The binding site on this cyclophilin-like domain-containing protein from Pediococcus poses a mixed chemical problem. Aromatic and aliphatic side chains lie among charged groups and exposed loop backbone, so a binder must cover greasy surface without leaving polar atoms buried and unpaired. Here the binder is a 118-residue nanobody. All structures are computer models, and every outcome is predicted from them rather than measured.

Target sequence: MKITFNESAYLLEPEKNHTAAAIQKKFPQTLTLQRRGDIEYYAKLAFQPVTVGVTTTAQIHAGGLYYYEDWNVLSFQLQGADITPFKMIYLGELESTFVRLLRDAQSELTVKLSND

Starting nanobody: EVQLVESGGRLVRTGGSLRLSCAASGSISNFLLLGWFRQAPGKEREVVALILNFGGPTWHADFVKGRFTISRDNAKNTVYLQMNSLKPEDTAVYYCAASRTGVTSWYWGQGTQVTVSS

A model of the two together, with the target as the first chain:
């Protein structure tokens, strides 16, 4: 899977779970990401992927892509956190080069997620 | 650095209501969690309610569910705790708290005393 930003492509290493698979079935997707401090970029999904029986985590790491069910958003994490008692679903790993780009990027940006 | 200042604690009767406020004097844009804790005499400090700061969900401890409601006013940089149906066991010092990275590191307010009389 890849993320296209400013005509450059970056790897997204997907996690093997039903939520990640359900999201991948909707690719390609063009998302407008909003920045929240030095913590994350996020985008609301236009569809609700299946989440039943999928492992959740309160332990967040920088470079992880996560799904937050209660808000129906993808979260591109820039820093680690323990969000207990809240939880997200880990969807996969962002390429470190892309994470570094995001740290210095503007408050709103557009990416394309695709399977190839 | 942030400073947190609680207000609104007072003596109330059983069944009464109070609203606590927590004003932050610094930027909270990078704090991940905001919340309320309490400490009764002879007991450990315990979490009452939390907000995941980024427009996110709230969480309430079971012992206050249905009676207390945490909320936030983003424009005023303020966190609230609405306390209804107060009981004597709710008597405690209530602390506002904020964390940048999760449950392991907190900034604390000075606390505000809530006393519930029978």
């Amino acid at each position: 899977m890849k993320i296209t930003f400013n005509e450059s492509a970056y790897l997204l290493e997907p996690e093997k779970n039903h939520t990640a698979a359900a999201i991948q079935k909707k690719f390609p997707q063009t998302l407008t990401l909003q920045r929240r401090g030095d913590i994350e970029y996020y985008a609301k999904l236009a569809f609700q992927p299946v989440t039943v029986g999928v492992t959740t985590t309160a332990q967040i790491h920088a470079g992880g892509l996560y799904y937050y069910e209660d808000w129906n958003v993808l979260s591109f994490q820039l820093q680690g956190a323990d969000i207990t008692p809240f939880k997200m679903i880990y969807l996969g790993e962002l390429e470190s080069t892309f994470v570094r780009l995001l740290r210095d990027a503007q408050s709103e940006l557009t990416v394309k997620l695709s399977n190839d | 650095e942030v400073q947190l200042v609680e207000s609104g604690g007072r003596l109330v009767r059983t069944g009464g209501s109070l609203r606590l406020s927590c004003a932050a004097s610094g930027s909270i844009s990078n704090f991940l969690l905001l919340g309320w804790f309490r400490q009764a005499p002879g007991k450990e400090r315990e979490v009452v309610a939390l907000i995941l700061n980024f427009g996110g969900p709230t969480w309430h401890a079971d012992f206050v569910k249905g009676r207390f409601t945490i909320s936030r006013d983003n424009a005023k940089n303020t966190v609230y705790l609405q306390m209804n149906s107060l009981k004597p066991e709710d008597t405690a010092v209530y602390y506002c708290a904020a964390s940048r990275t999760g449950v392991t590191s907190w900034y604390w307010g000075q606390g505000t005393q809530v006393t519930v009389s029978s």

Numbering runs sequentially along each chain, not by an antibody scheme. Each mutant is compared with the parent, the best design so far.

## Mutant 1

Would G to E at position 55 with P to N at position 57, both in CDR2, mature affinity?

Prediction: No, modelled affinity stays about flat, and the parent is kept. E55 rests against target Y42 and W71, and N57 adds hydrogen bonds to target Y68, D70 and W71. Binder N30 loses its bond to the target's D38 backbone, which may offset these gains.

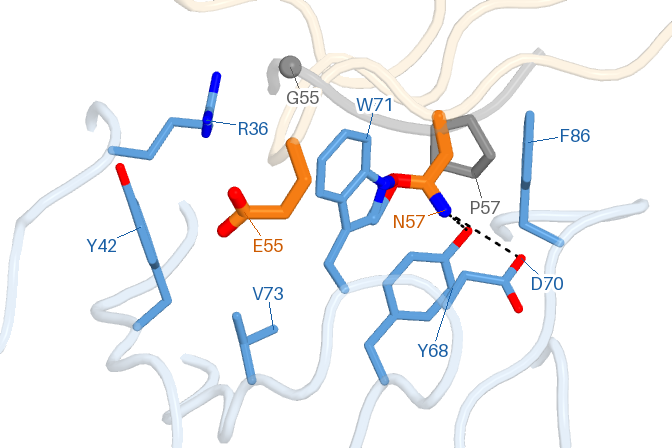
Replacements G to E at position 55 and P to N at position 57, old side chains gray and new orange, with target residues including Y42, Y68 and W71 in blue. In every panel, a dashed line is a polar contact in that particular model; the discussion ignores those that don't recur across predictions.

## Mutant 2

Is binding increased, decreased or unchanged by P to V at position 57 with G to A at position 102, in CDR3?

Prediction: Greatly decreased. In the parent, P57 lies against target Y68 and F86, and G102 grazes target D82. The mutant cannot be placed reliably, so contacts do not explain the loss.

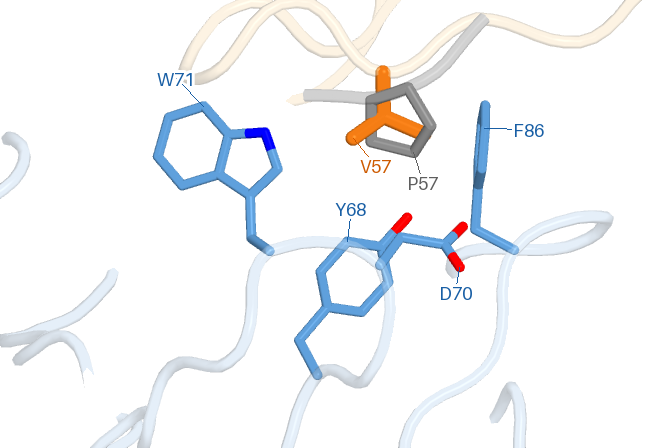
P to V at position 57, overlaid on the parent's pose near target Y68 and F86.

## Mutant 3

True or false: F to Y at position 54, in CDR2, weakens binding?

Prediction: False; computed binding barely shifts, and the parent stands. Tyrosine keeps the contact with target R36, adds I39, E40 and M88, and hydrogen-bonds to Q77. More contacts do not guarantee a better design.

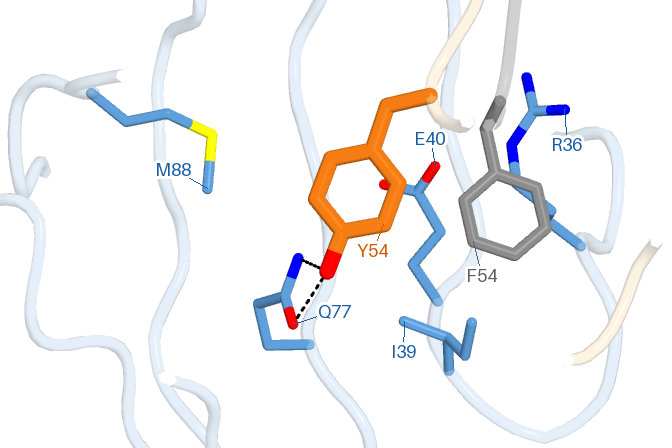
F to Y at position 54, beside target R36, E40 and Q77.

## Mutant 4

Would G to K at position 102 be an affinity-maturing change?

Prediction: No, it erodes expected affinity. The glycine only brushes target D82, and although lysine could in principle pair with that acid, no dependable pose emerges. This loop may need glycine's small size or flexibility.

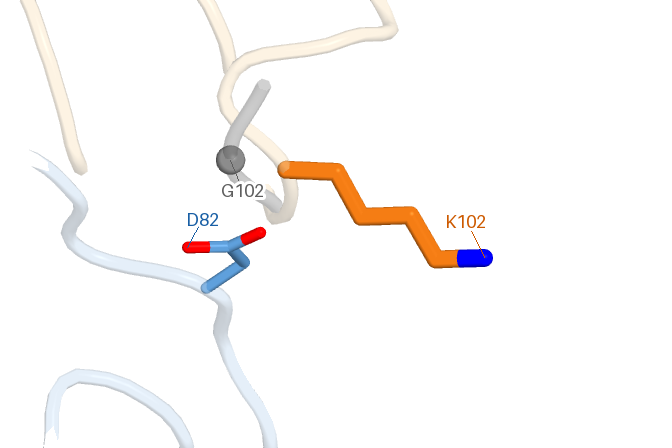
G to K at position 102, near target D82.

## Mutant 5

Does L to Y at position 32, in CDR1, leave binding increased, decreased or unchanged?

Prediction: Greatly increased, and this mutant becomes the parent. Leucine touches target A81 and I83. Tyrosine keeps both, reaches I39, Q77, Q79 and G80, and hydrogen-bonds to Q77. A ring with a polar tip appears to suit this partly greasy, partly polar patch.

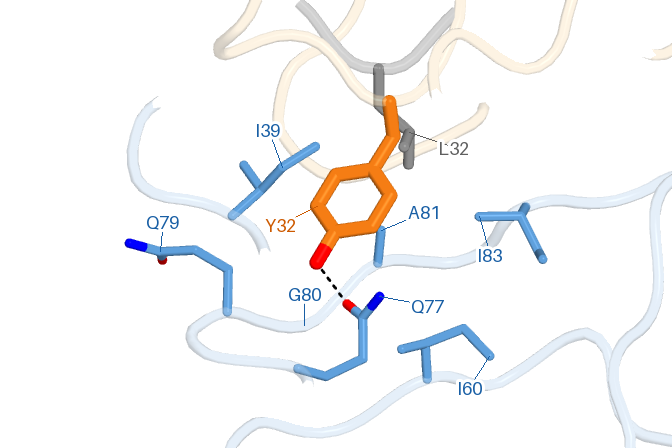
L to Y at position 32, among target I39, Q77, A81 and I83.

## Mutant 6

True or false: N to Y at position 30, in CDR1, with F to I at position 54 makes a weaker binder?

Prediction: False, modelled binding strengthens, and both replacements carry forward. Y30 trades a hydrogen bond to the target's D38 backbone for packing against G37 and D38. I54 touches target I39 and E40, where phenylalanine meets R36, E40 and M88. Binder R100 also gains a salt bridge to target D38, and binder Y32 a bond to the target's Q79 backbone. Neither replacement can be credited alone.

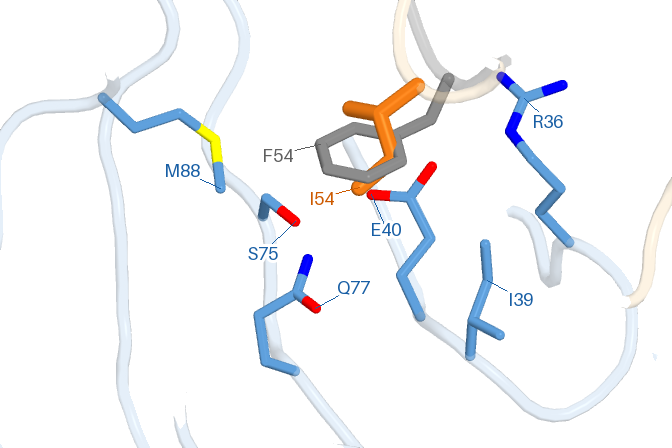
F to I at position 54, beside target R36, I39 and E40.

## Mutant 7

Would Y to V at position 32 mature affinity?

Prediction: No, computed affinity erodes sharply. Valine still touches target I39 and A81, but gives up I83 and the hydrogen bonds to Q77 and the I39 and Q79 backbones. Binder R100 loses its salt bridge, though it gains a bond to target Q79. Valine seems too short here, and it has no polar tip.

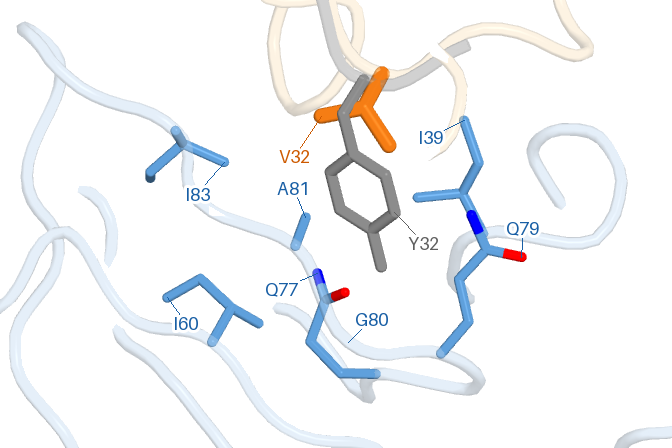
Y to V at position 32, among target I39, Q77, Q79 and A81.

## Mutant 8

Is binding increased, decreased or unchanged by S to Y at position 29, in CDR1, with G to R at position 102?

Prediction: Greatly decreased. The parent's S29 skims target R36, G37 and I39, and its G102 skims target A81 and D82. The bulkier residues may crowd the interface, but no trustworthy pose is available to check.

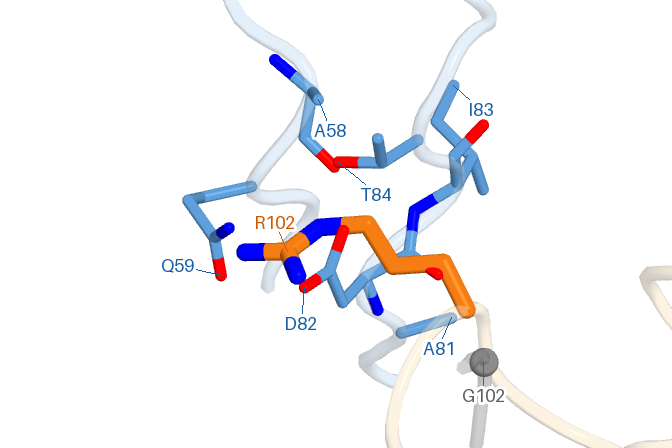
G to R at position 102, overlaid on the parent's pose near target A81 and D82.

## Mutant 9

True or false: I to S at position 54 with G to F at position 55 weakens binding?

Prediction: False, binding is expected to strengthen, and this becomes the parent. S54 exchanges packing against target I39 and E40 for hydrogen bonds to E40 and, through its own backbone, R36. Where G55 offers a backbone bond to target W71, F55 nestles among Y42, Y68, W71 and V73. Serine plausibly suits the charged edge and phenylalanine the aromatic cluster, though their shares are not separated.

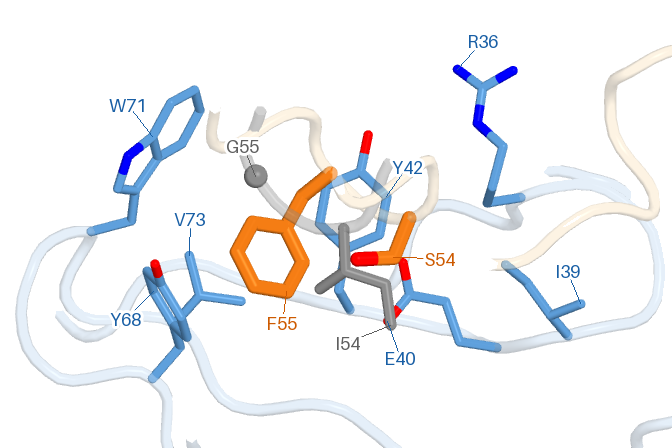
I to S at position 54 and G to F at position 55, with target E40, Y42, Y68 and W71.

## Mutant 10

Would F to I at position 55 with P to A at position 57 count as affinity maturation?

Prediction: No, modelled affinity falls. I55 keeps target Y42, W71 and V73 but misses Y68, which binder L52 now touches. A57 retains proline's partners. The missing aromatic ring, a looser loop or both could be responsible.

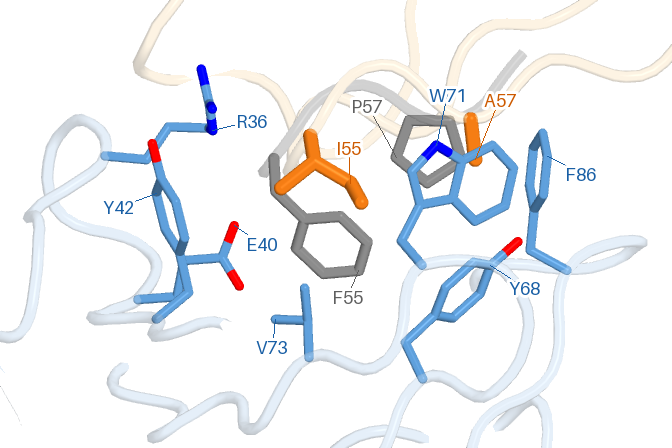
F to I at position 55 and P to A at position 57, near target Y68, W71 and F86.

## Mutant 11

Does F to Y at position 55 leave binding increased, decreased or unchanged?

Prediction: Greatly decreased. Tyrosine keeps phenylalanine's partners and adds target E40 and M88, while binder Y32 loses its bond to the target's Q79 backbone. The added hydroxyl makes no hydrogen bond, so it may be buried unpaired or may nudge the binder out of position.

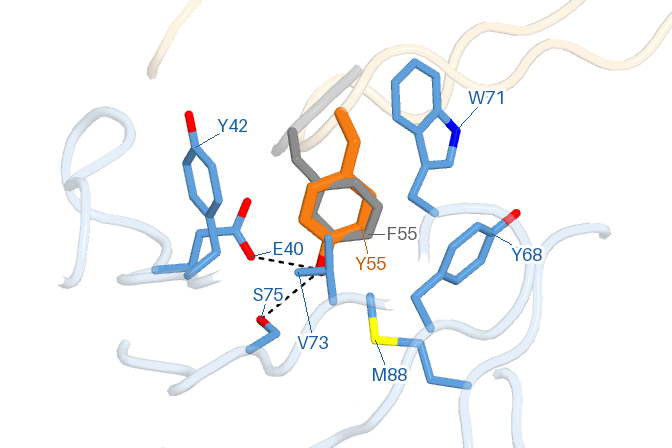
F to Y at position 55, among target E40, Y42, W71 and M88.

## Mutant 12

True or false: L to P at position 33, in CDR1, with L to P at position 50, in CDR2, weakens binding?

Prediction: True, computed binding is far weaker, and the pose is uncertain. Together the parent's leucines cover target I83, P85 and F86. Prolines probably sacrifice that cover and may distort the nanobody's strands.

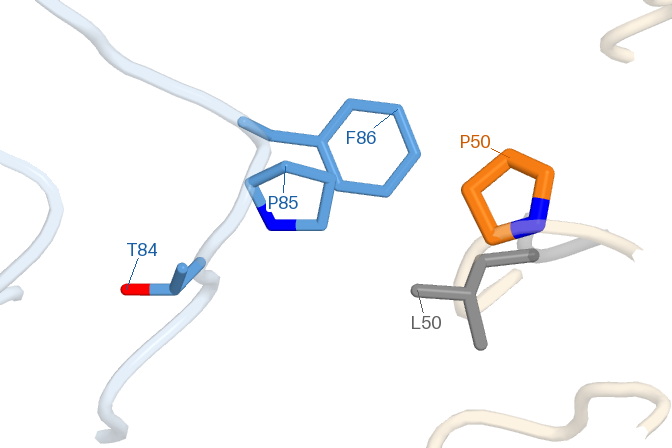
L to P at position 50, overlaid on the parent's pose near target P85 and F86.

## Mutant 13

Would T to R at position 101, in CDR3, mature affinity?

Prediction: No, expected affinity stays about level, and the parent is retained. Both residues make the same backbone-to-backbone hydrogen bond with target D82, which likely explains the tolerance.

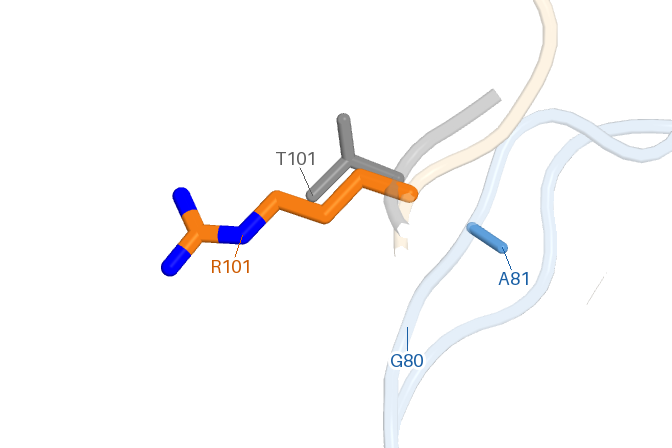
T to R at position 101, near target G80 and A81.

## Mutant 14

Is binding increased, decreased or unchanged by G to F at position 56, in CDR2, with V to Q at position 103, in CDR3?

Prediction: Decreased. F56 merely grazes target R36, as glycine does target W71. Q103 keeps valine's contact with target T84 and adds bonds to the D82 and T84 backbones. However, binder Y32, S54 and F55 lose interactions with target Q79, R36 and Y68, respectively, which may outweigh the gains.

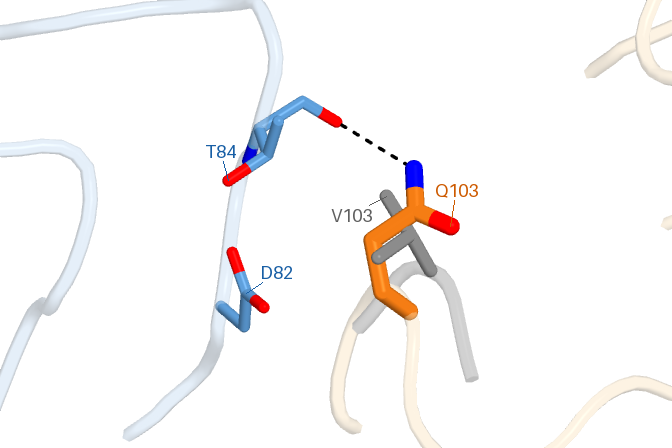
V to Q at position 103, beside target D82 and T84.

## Mutant 15

True or false: L to A at position 52, in CDR2, with T to P at position 101 makes a weaker binder?

Prediction: True, modelled binding is much weaker, with no reliable placement. Alanine probably cannot cover target I83 and F86 as leucine does. Proline lacks a backbone NH and could disrupt the bond to target D82. Either or both may matter.

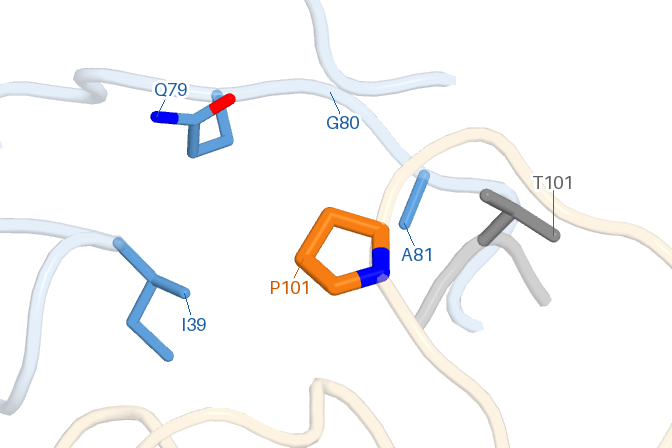
T to P at position 101, overlaid on the parent's pose near target Q79, G80 and A81.

## Mutant 16

Would Y to R at position 32 with P to G at position 57 mature affinity?

Prediction: No, computed affinity declines. R32 preserves the hydrogen bonds to target Q77 and Q79 but no longer packs against Q79 and G80. G57 scarcely reaches target Y68, W71 and F86, on which proline rests. Lost packing at either position could explain the drop.

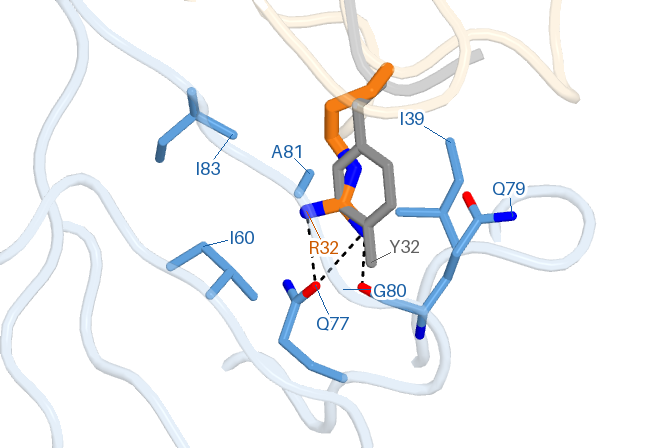
Y to R at position 32, among target Q77, Q79, G80 and I83.

## What the target favors

The best design comes from mutant 9 and is predicted to bind far better than the start, with a confidently modelled interface. It carries N to Y at position 30, L to Y at position 32, F to S at position 54 and G to F at position 55.

Its sequence: EVQLVESGGRLVRTGGSLRLSCAASGSISYFYLLGWFRQAPGKEREVVALILNSFGPTWHADFVKGRFTISRDNAKNTVYLQMNSLKPEDTAVYYCAASRTGVTSWYWGQGTQVTVSS

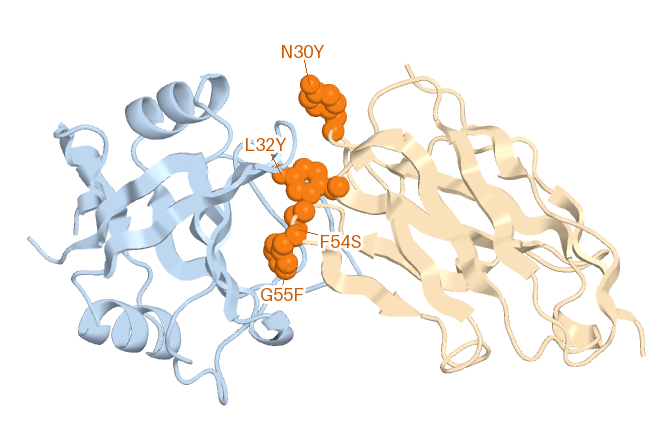
The whole complex, target pale blue and binder pale orange, with side chains that differ from the start as orange spheres.

The predictions favor two distinct aromatic anchors on the binder: tyrosine at position 32, where it can hydrogen-bond to target Q77 and Q79, and phenylalanine at position 55, among the target's aromatic rings. Binder Y30 and a small polar S54 fit the charged edge, though each arrives only in a paired change, and binder R100 pairs with target D38. Binder L33, L50, L52, P57 and W59 supply nonpolar cover around target F86, while position 101 contributes through its backbone and accepts threonine or arginine.

The predictions disfavor a short side chain at binder position 32, a hydroxyl on the ring at 55, and lysine in place of glycine at 102. Paired changes also caution against other side chains at 102, new prolines, and trimming the nonpolar cover.